Target, a bacterial S-adenosylmethionine tRNA ribosyltransferase (possibly one domain of it): MGTLEDMVIAACVLEMARERGPGKTLCPSEVARRLDPEDWEPLMPRVRLAAAKLAAERKVRVTQQGVEVDPLLVSGPFRIGVVAAE

Starting design, an 82-residue minibinder: MDIEKIVTNLFKKYKGDVKKMQKEFYSILETQFGVKLNDYQKKLIDELFDFFKKKKASKRFIMSALIIIFRLIIEENKEQKQ

Co-folded model of the target and the binder:
């Protein structure tokens, strides 16, 4: 039931990470704003969860201050980026 | 082909008549883009329009989602050319 929204959010996370490219990152709010610029804040928990799931699948990197972290275990803002090409 | 314009016009033309919007969305994919939708893709589209009808997501989220799904479907079907 809720998996459709989560699939769309995950697809957006992947798209934006790839658009940003290696060596650059984006924050979860950028994803939320892309999906719904006028009502993005309610999407934030689902974007964070989508990023965590993609990181667990090794499809994106989640970092805090340049250090890879588990977004389910940390507090505070984190960044999303592509996985290194190798 | 500007997928964002296609989706935007869809919402302008039918003004919230979800049934007509859904039919036109399918028609564009199937006849204008020549896509053969599988059952999974159809379920995604149907559920997304149902979310819109039941107000489970904002109009802007639904528009963004339709653009993403459209793009993904088109890319998948380009691999099945011949």
């Amino acid at each position: 039931m809720g998996t459709l929204e989560d699939m769309v959010i995950a697809a957006c996370v992947l798209e934006m990470a790839r658009e940003r490219g290696p060596g650059k990152t984006l924050c979860p709010s950028e994803v939320a704003r892309r999906l719904d610029p006028e009502d993005w804040e309610p999407l934030m928990p689902r974007v964070r969860l989508a990023a965590a799931k993609l990181a667990a699948e090794r499809k994106v990197r989640v970092t805090q201050q340049g250090v890879e972290v588990d977004p389910l275990l940390v507090s505070g803002p984190f960044r999303i980026g592509v996985v290194a090409a190798e | 082909m500007d997928i964002e314009k296609i989706v935007t016009n869809l919402f302008k033309k039918y003004k919230g008549d979800v049934k007509k919007m859904q039919k036109e969305f399918y028609s564009i994919l199937e006849t204008q883009f020549g896509v053969k939708l599988n059952d999974y893709q159809k379920k995604l589209i149907d559920e997304l329009f149902d979310f819109f009808k039941k107000k489970k997501a904002s109009k802007r989220f639904i528009m963004s989602a339709l653009i993403i799904i459209f793009r993904l479907i088109i890319e998948e079907n380009k691999e099945q050319k011949q």

The site on the target is mostly helical. It offers the nonpolar side chains of Leu4, Met7, Val8, Ile9, Ala11, Cys12, Leu35 and Leu43, the charges of Glu5, Glu15 and Arg34, and a loop made of Asp36, Pro37 and Glu38. The binder meets it with helices 3 and 4 and the loop between them. All structures and effects on binding here are computed from predicted models of the interface, not measured.

Mutations are always in the binder. Each mutant is compared with the working design, the best so far, which is initially the starting design.

As a variant of the working design, Tyr40Phe/Ser64Tyr is a weaker predicted binder. Tyr40 in helix 3 only grazes target Met7, while Ser64 in helix 4 rests against target Leu35 and hydrogen-bonds to its backbone. The mutant cannot be placed reliably, perhaps because a tyrosine ring is too large for that close approach.

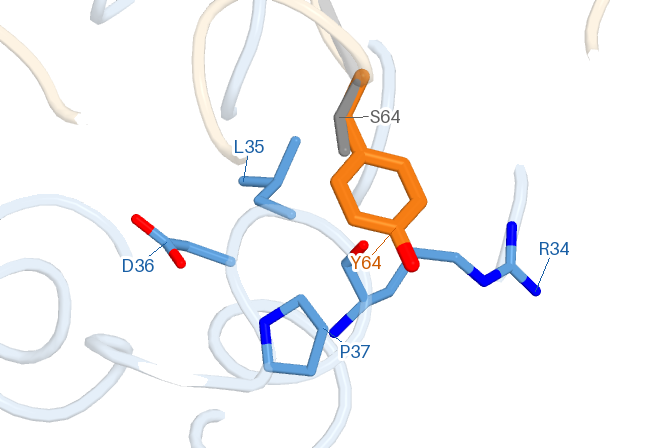
Ser64Tyr overlaid on the earlier pose by target Arg34, Leu35, Asp36 and Pro37, with the old side chain gray, the new one orange and target residues blue. Only one of the repeated predictions is pictured each time, with dashes for its possible hydrogen bonds; the description keeps to bonds found in a majority of the models.

Should Glu47Thr/Arg71Trp be adopted, the target is expected to be held more weakly. Glu47 in helix 3 hardly reaches target Leu4, but Arg71 in helix 4 forms a salt bridge with target Glu15. Tryptophan cannot supply that charge, which may be why the modelled binding mode becomes uncertain.

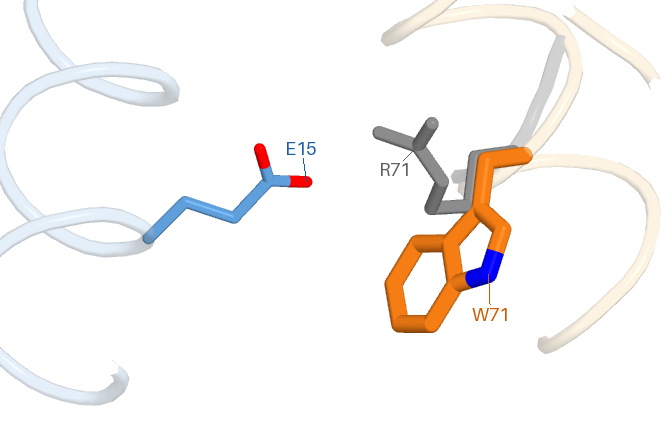
Arg71Trp overlaid on the earlier pose, with target Glu15.

The Glu47Ile/Ala57Asn mutant is predicted to bind less tightly than the working design. Glu47 is marginal to the interface, and Ala57, in the loop, has no lasting target contact. No dependable complex emerges, and the old contacts do not explain why.

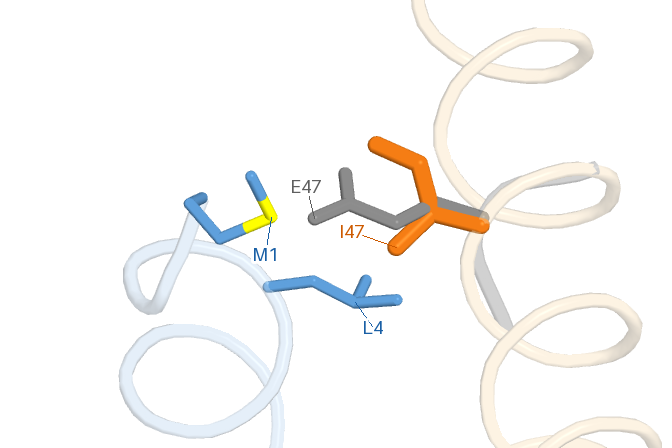
Glu47Ile overlaid on the earlier pose, with target Met1 and Leu4.

With Phe61Asn/Leu72Phe, the modelled hold on the target loosens. Phe61 in helix 4 lies against target Glu5, Val8, Leu35 and Leu43, whereas Leu72 just brushes target Ala11. The mutant's position is unresolved; a small polar amide is probably a poor substitute for a ring on this largely nonpolar patch.

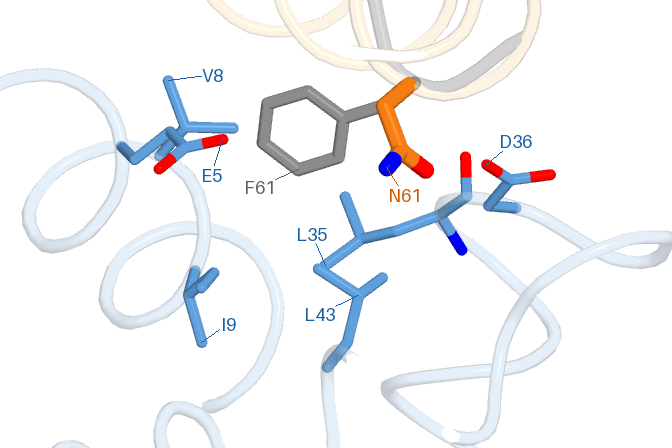
Phe61Asn overlaid on the earlier pose, among target Glu5, Val8, Ile9, Leu35 and Leu43.

Binding-wise, Phe61Leu/Ala65Glu is predicted to be severely impaired. Leucine stays hydrophobic but offers less surface than the ring, and glutamate puts a charge where Ala65 of helix 4 touches target Val8. Either could account for the lack of a credible docked structure.

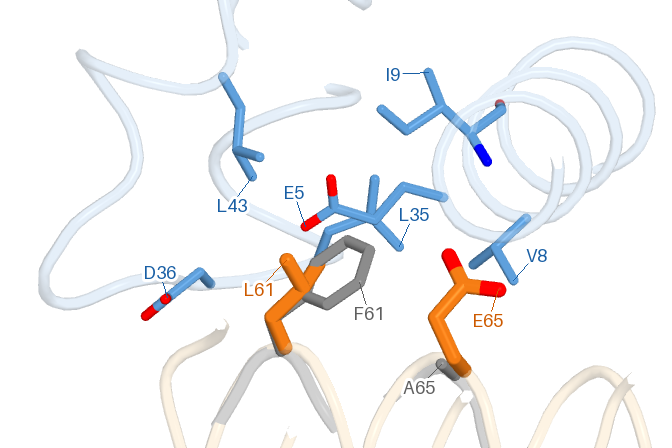
Phe61Leu/Ala65Glu overlaid on the earlier pose, near target Val8, Leu35 and Leu43.

Glu47Asp/Phe61Leu is computed to be a weaker binder than the working design, again with no trustworthy placement. Shortening the peripheral Glu47 keeps its charge, so suspicion falls on losing the Phe61 ring. The drop is smaller than the previous one, hinting that Ala65Glu adds a cost of its own.

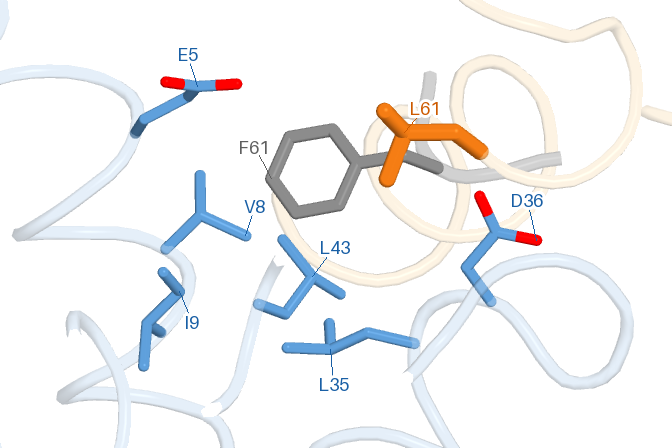
Phe61Leu overlaid on the earlier pose, among target Glu5, Val8, Leu35 and Leu43.

Adopting Ser58Gly/Ala65Tyr is expected to weaken the grip on the target. Glycine removes the loop hydroxyl that hydrogen-bonds to target Asp36, and tyrosine brings a large ring to where a methyl group meets target Val8. The docking becomes doubtful, and the two effects cannot be separated.

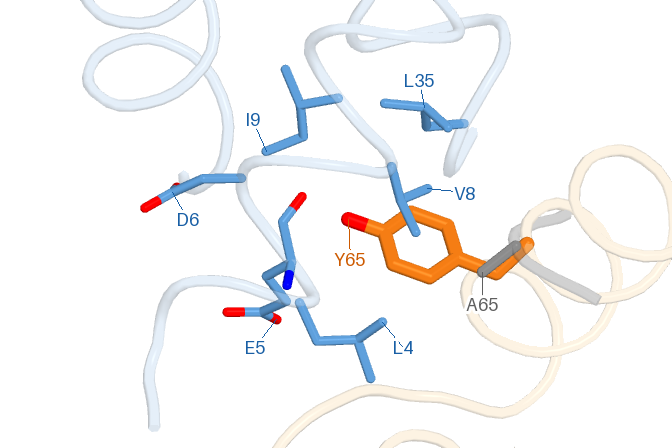
Ala65Tyr overlaid on the earlier pose, near target Glu5, Val8, Ile9 and Leu35.

The Phe51Lys/Ala57Ile mutant is predicted to bind far more tightly than the working design. Phe51 in helix 3 leans on target Glu5 without answering its charge; lysine keeps the contact and adds a salt bridge. Ile57 reaches the same glutamate, which alanine does not, and binder Arg60 gains contact with target Asp36. Pairing the charge of Glu5 while covering its side chain plausibly explains the gain, though neither mutation is tested alone. Both enter the working design.

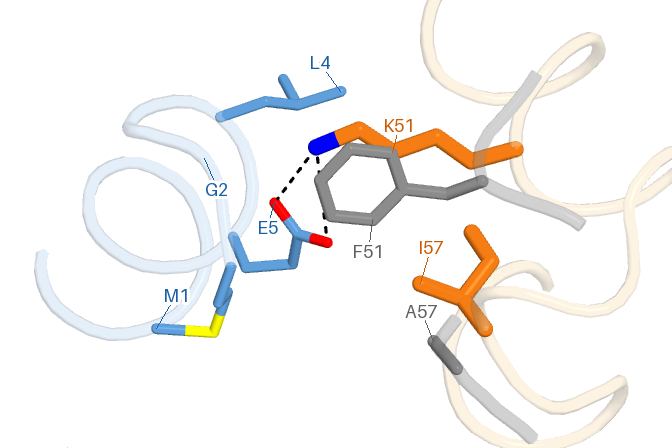
Phe51Lys/Ala57Ile, with target Met1, Gly2, Leu4 and Glu5.

With Ile57His/Ala65Trp, the predicted hold loosens sharply, and no clear binding mode remains. A polar ring replaces the isoleucine against target Glu5, and the largest side chain replaces the alanine against target Val8. As with tyrosine at 65, crowding is a reasonable guess.

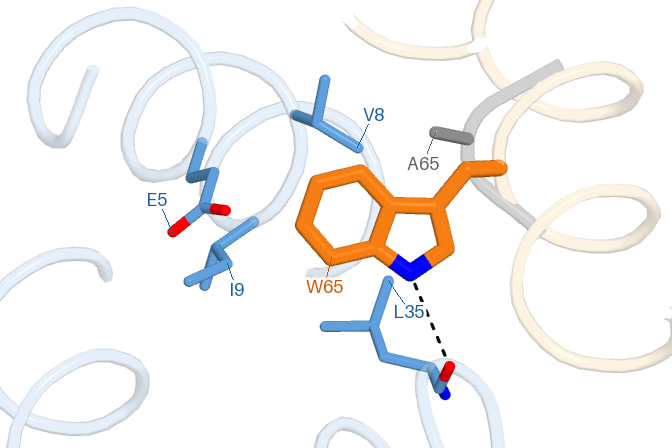
Ala65Trp, with target Glu5, Val8, Ile9 and Leu35.

In binding terms, Arg60Lys/Ala65Ser is computed to be greatly impaired. In the working design, Arg60 of helix 4 runs along target Asp36, Pro37 and Glu38, forming a salt bridge with the last. Lysine keeps the charge and serine adds only a hydroxyl, yet the complex is no longer modelled convincingly. Polarity beside target Val8 may be unwelcome, or lysine may fit the target loop less well.

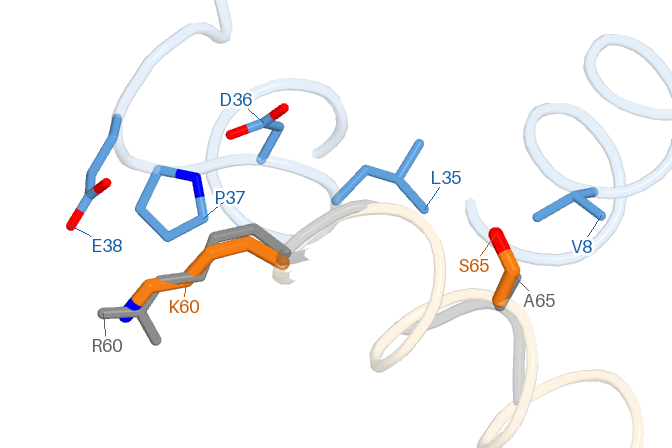
Arg60Lys/Ala65Ser, with target Val8, Leu35, Asp36, Pro37 and Glu38.

As a variant of the working design, Ile3Ala/Lys5Glu is a much weaker predicted binder. Both positions are in the binder's helix 1 and make no consistent target contact before or after, so the contacts offer no explanation. An effect on the binder's fold or net charge is possible.

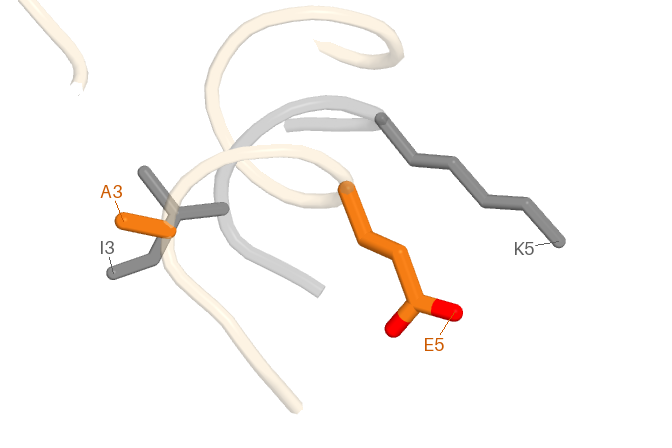
Ile3Ala/Lys5Glu, with no target residue near enough to be drawn.

Should Leu44Ile/Ser64Ala be adopted, the target is expected to be held much more weakly. Ile44 in helix 3 keeps the leucine's contact with target Met7 and adds Leu4. Ala64 still touches target Leu35 but gives up the serine's hydrogen bonds, which in the working design reach the backbones of target Arg34 and Leu35. Binder Arg60 also loses target Asp36, and binder Phe61 loses target Leu43, suggesting that the helices sit slightly differently.

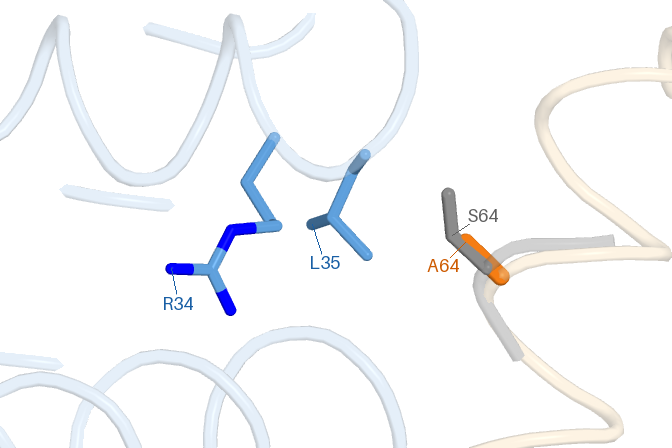
Ser64Ala, with target Arg34 and Leu35.

The Lys51Arg/Ile57Leu mutant is predicted to bind far less tightly than the working design. Arg51 preserves the salt bridge to target Glu5 and adds contact with target Met1, and Leu57 still touches Glu5. The only loss is binder Arg71's close packing with target Glu15, which hardly explains so large a drop.

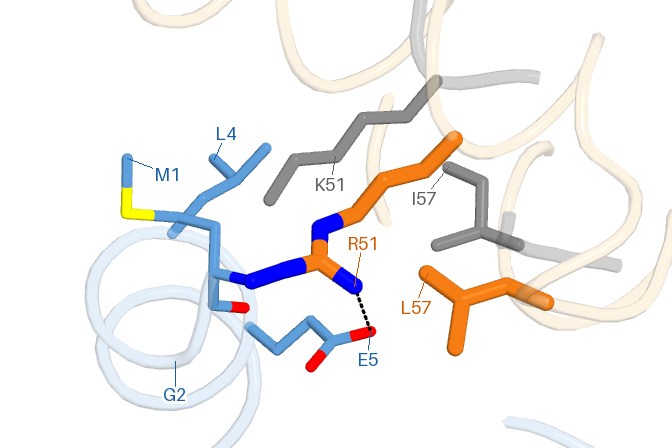
Lys51Arg/Ile57Leu, with target Met1, Gly2, Leu4 and Glu5.

With Ile57Tyr/Arg71Tyr, the computed hold slackens greatly and the binder's placement is in doubt. The isoleucine against target Glu5 becomes a bulky ring. Tyrosine at 71 removes a like charge near target Arg34, but also the salt bridge to target Glu15; together with the tryptophan result, this suggests the bridge is worth keeping.

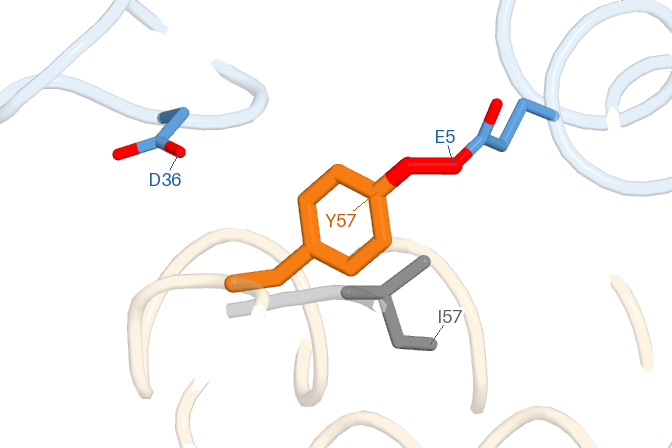
Ile57Tyr, with target Glu5 and Asp36.

Binding-wise, Lys51Arg/Ile68Glu is predicted to be heavily impaired, with no well-defined complex. Ile68 in helix 4 covers target Cys12, and a carboxylate there would face nonpolar surface close to target Glu15. That looks unfavorable, but Lys51Arg has now appeared in two losing mutants and may share the blame.

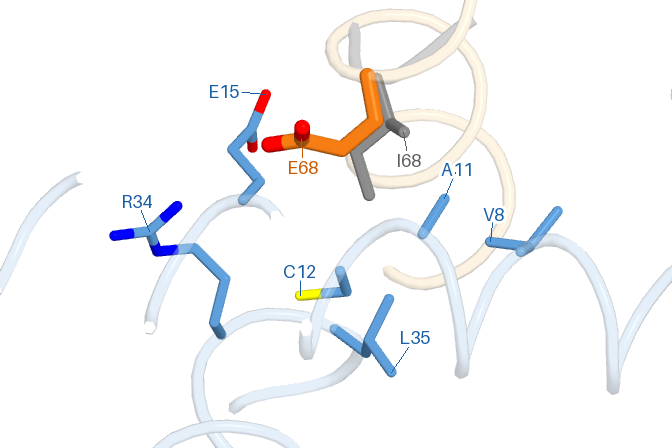
Ile68Glu overlaid on the earlier pose, near target Val8, Ala11, Cys12 and Glu15.

Glu47Lys/Leu72Tyr is a far weaker binder than the working design in the prediction. Glu47, which by now rests against target Leu4, has its charge reversed, and Leu72, at the fringe near target Ala11, gains a ring. The mutant finds no reliable orientation, and these modest contacts do not reveal which mutation matters.

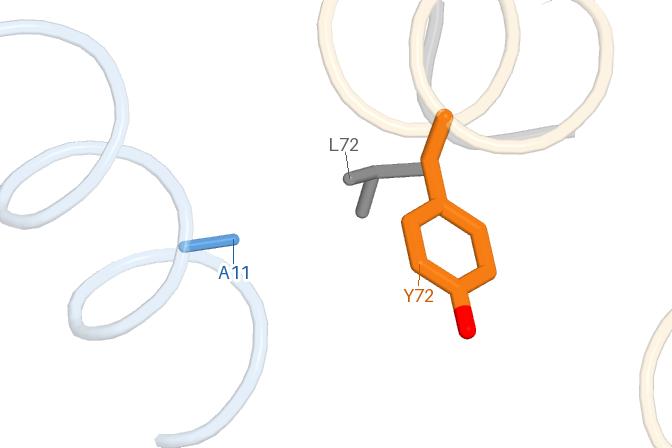
Leu72Tyr overlaid on the earlier pose, with target Ala11.

If Arg60Asn/Asn77Asp is adopted, the target is expected to be held more tightly. Asn60 trades the salt bridge to target Glu38 for hydrogen bonds to both Asp36 and Glu38, while staying against Asp36 and Pro37. Position 77 in helix 4 stays off the target, and binder Arg71 loses its close packing with target Glu15. A short amide may suit the acidic loop better than a long, flexible cation, although an indirect contribution from Asp77 cannot be excluded. Both mutations are carried forward.

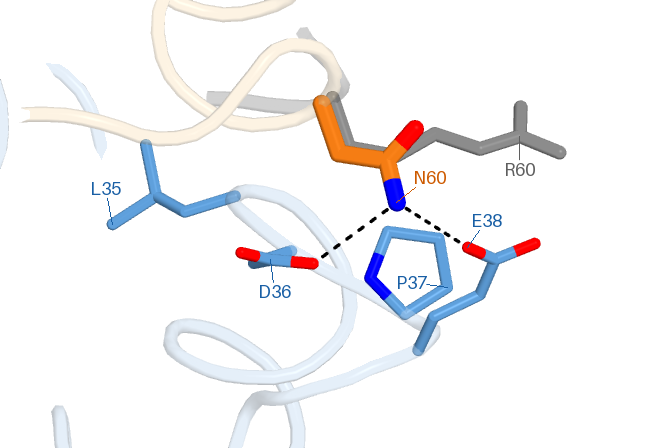
Arg60Asn, with target Leu35, Asp36, Pro37 and Glu38.

The Lys43Asn/Ser64Ala mutant is predicted to bind more tightly than the working design. Position 43 in helix 3 has no regular target contact as either residue. Ala64 again drops the serine's hydrogen bonds and keeps its contact with target Leu35, but this time binder Phe61 gains a backbone-to-backbone hydrogen bond with Leu35. Alanine may let helix 4 settle closer. The earlier loss with Ser64Ala could therefore reflect Leu44Ile, or the presence then of Arg60. Both mutations are kept.

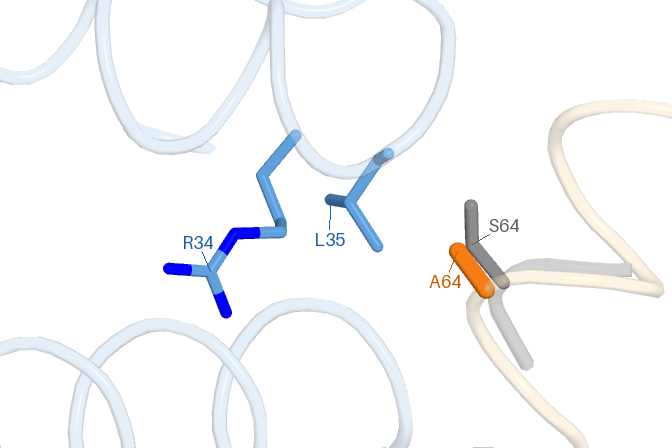
Ser64Ala, with target Arg34 and Leu35.

The best design overall carries Lys43Asn/Phe51Lys/Ala57Ile/Arg60Asn/Ser64Ala/Asn77Asp. Its interface is modelled with confidence, and its predicted binding is far better than the starting design's.

Final design: MDIEKIVTNLFKKYKGDVKKMQKEFYSILETQFGVKLNDYQKNLIDELFDKFKKKKISKNFIMAALIIIFRLIIEEDKEQKQ

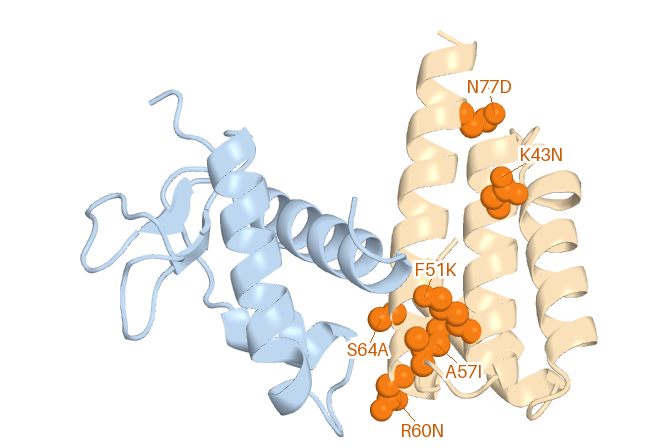
The whole final complex, with the target pale blue, the binder pale orange and side chains that differ from the start as orange spheres.

The predictions favor a hydrophobic center with well-matched polar groups around it, bearing in mind that every mutation was tested in a pair. At the center, binder Phe61 spans target Glu5, Val8, Ile9, Leu35 and Leu43. Small Ala64 and Ala65 meet target Leu35 and Val8, Ile68 covers target Cys12, and Leu44, Glu47 and Leu48 lie along target Met7 and Leu4. Around the rim, the favored partners are Lys51 and Ile57 for target Glu5, Arg71 for target Glu15, and the neutral hydrogen-bonding Ser58 and Asn60 for target Asp36 and Glu38.

The predictions argue against smaller side chains at 61, rings at 57, 64, 65, 71 and 72, and polar or charged groups at 65 and 68. Every mutant that replaces Glu47 also falls behind. Neither conservative swaps such as Lys51Arg/Ile57Leu nor changes away from the interface, as in helix 1, can be assumed harmless.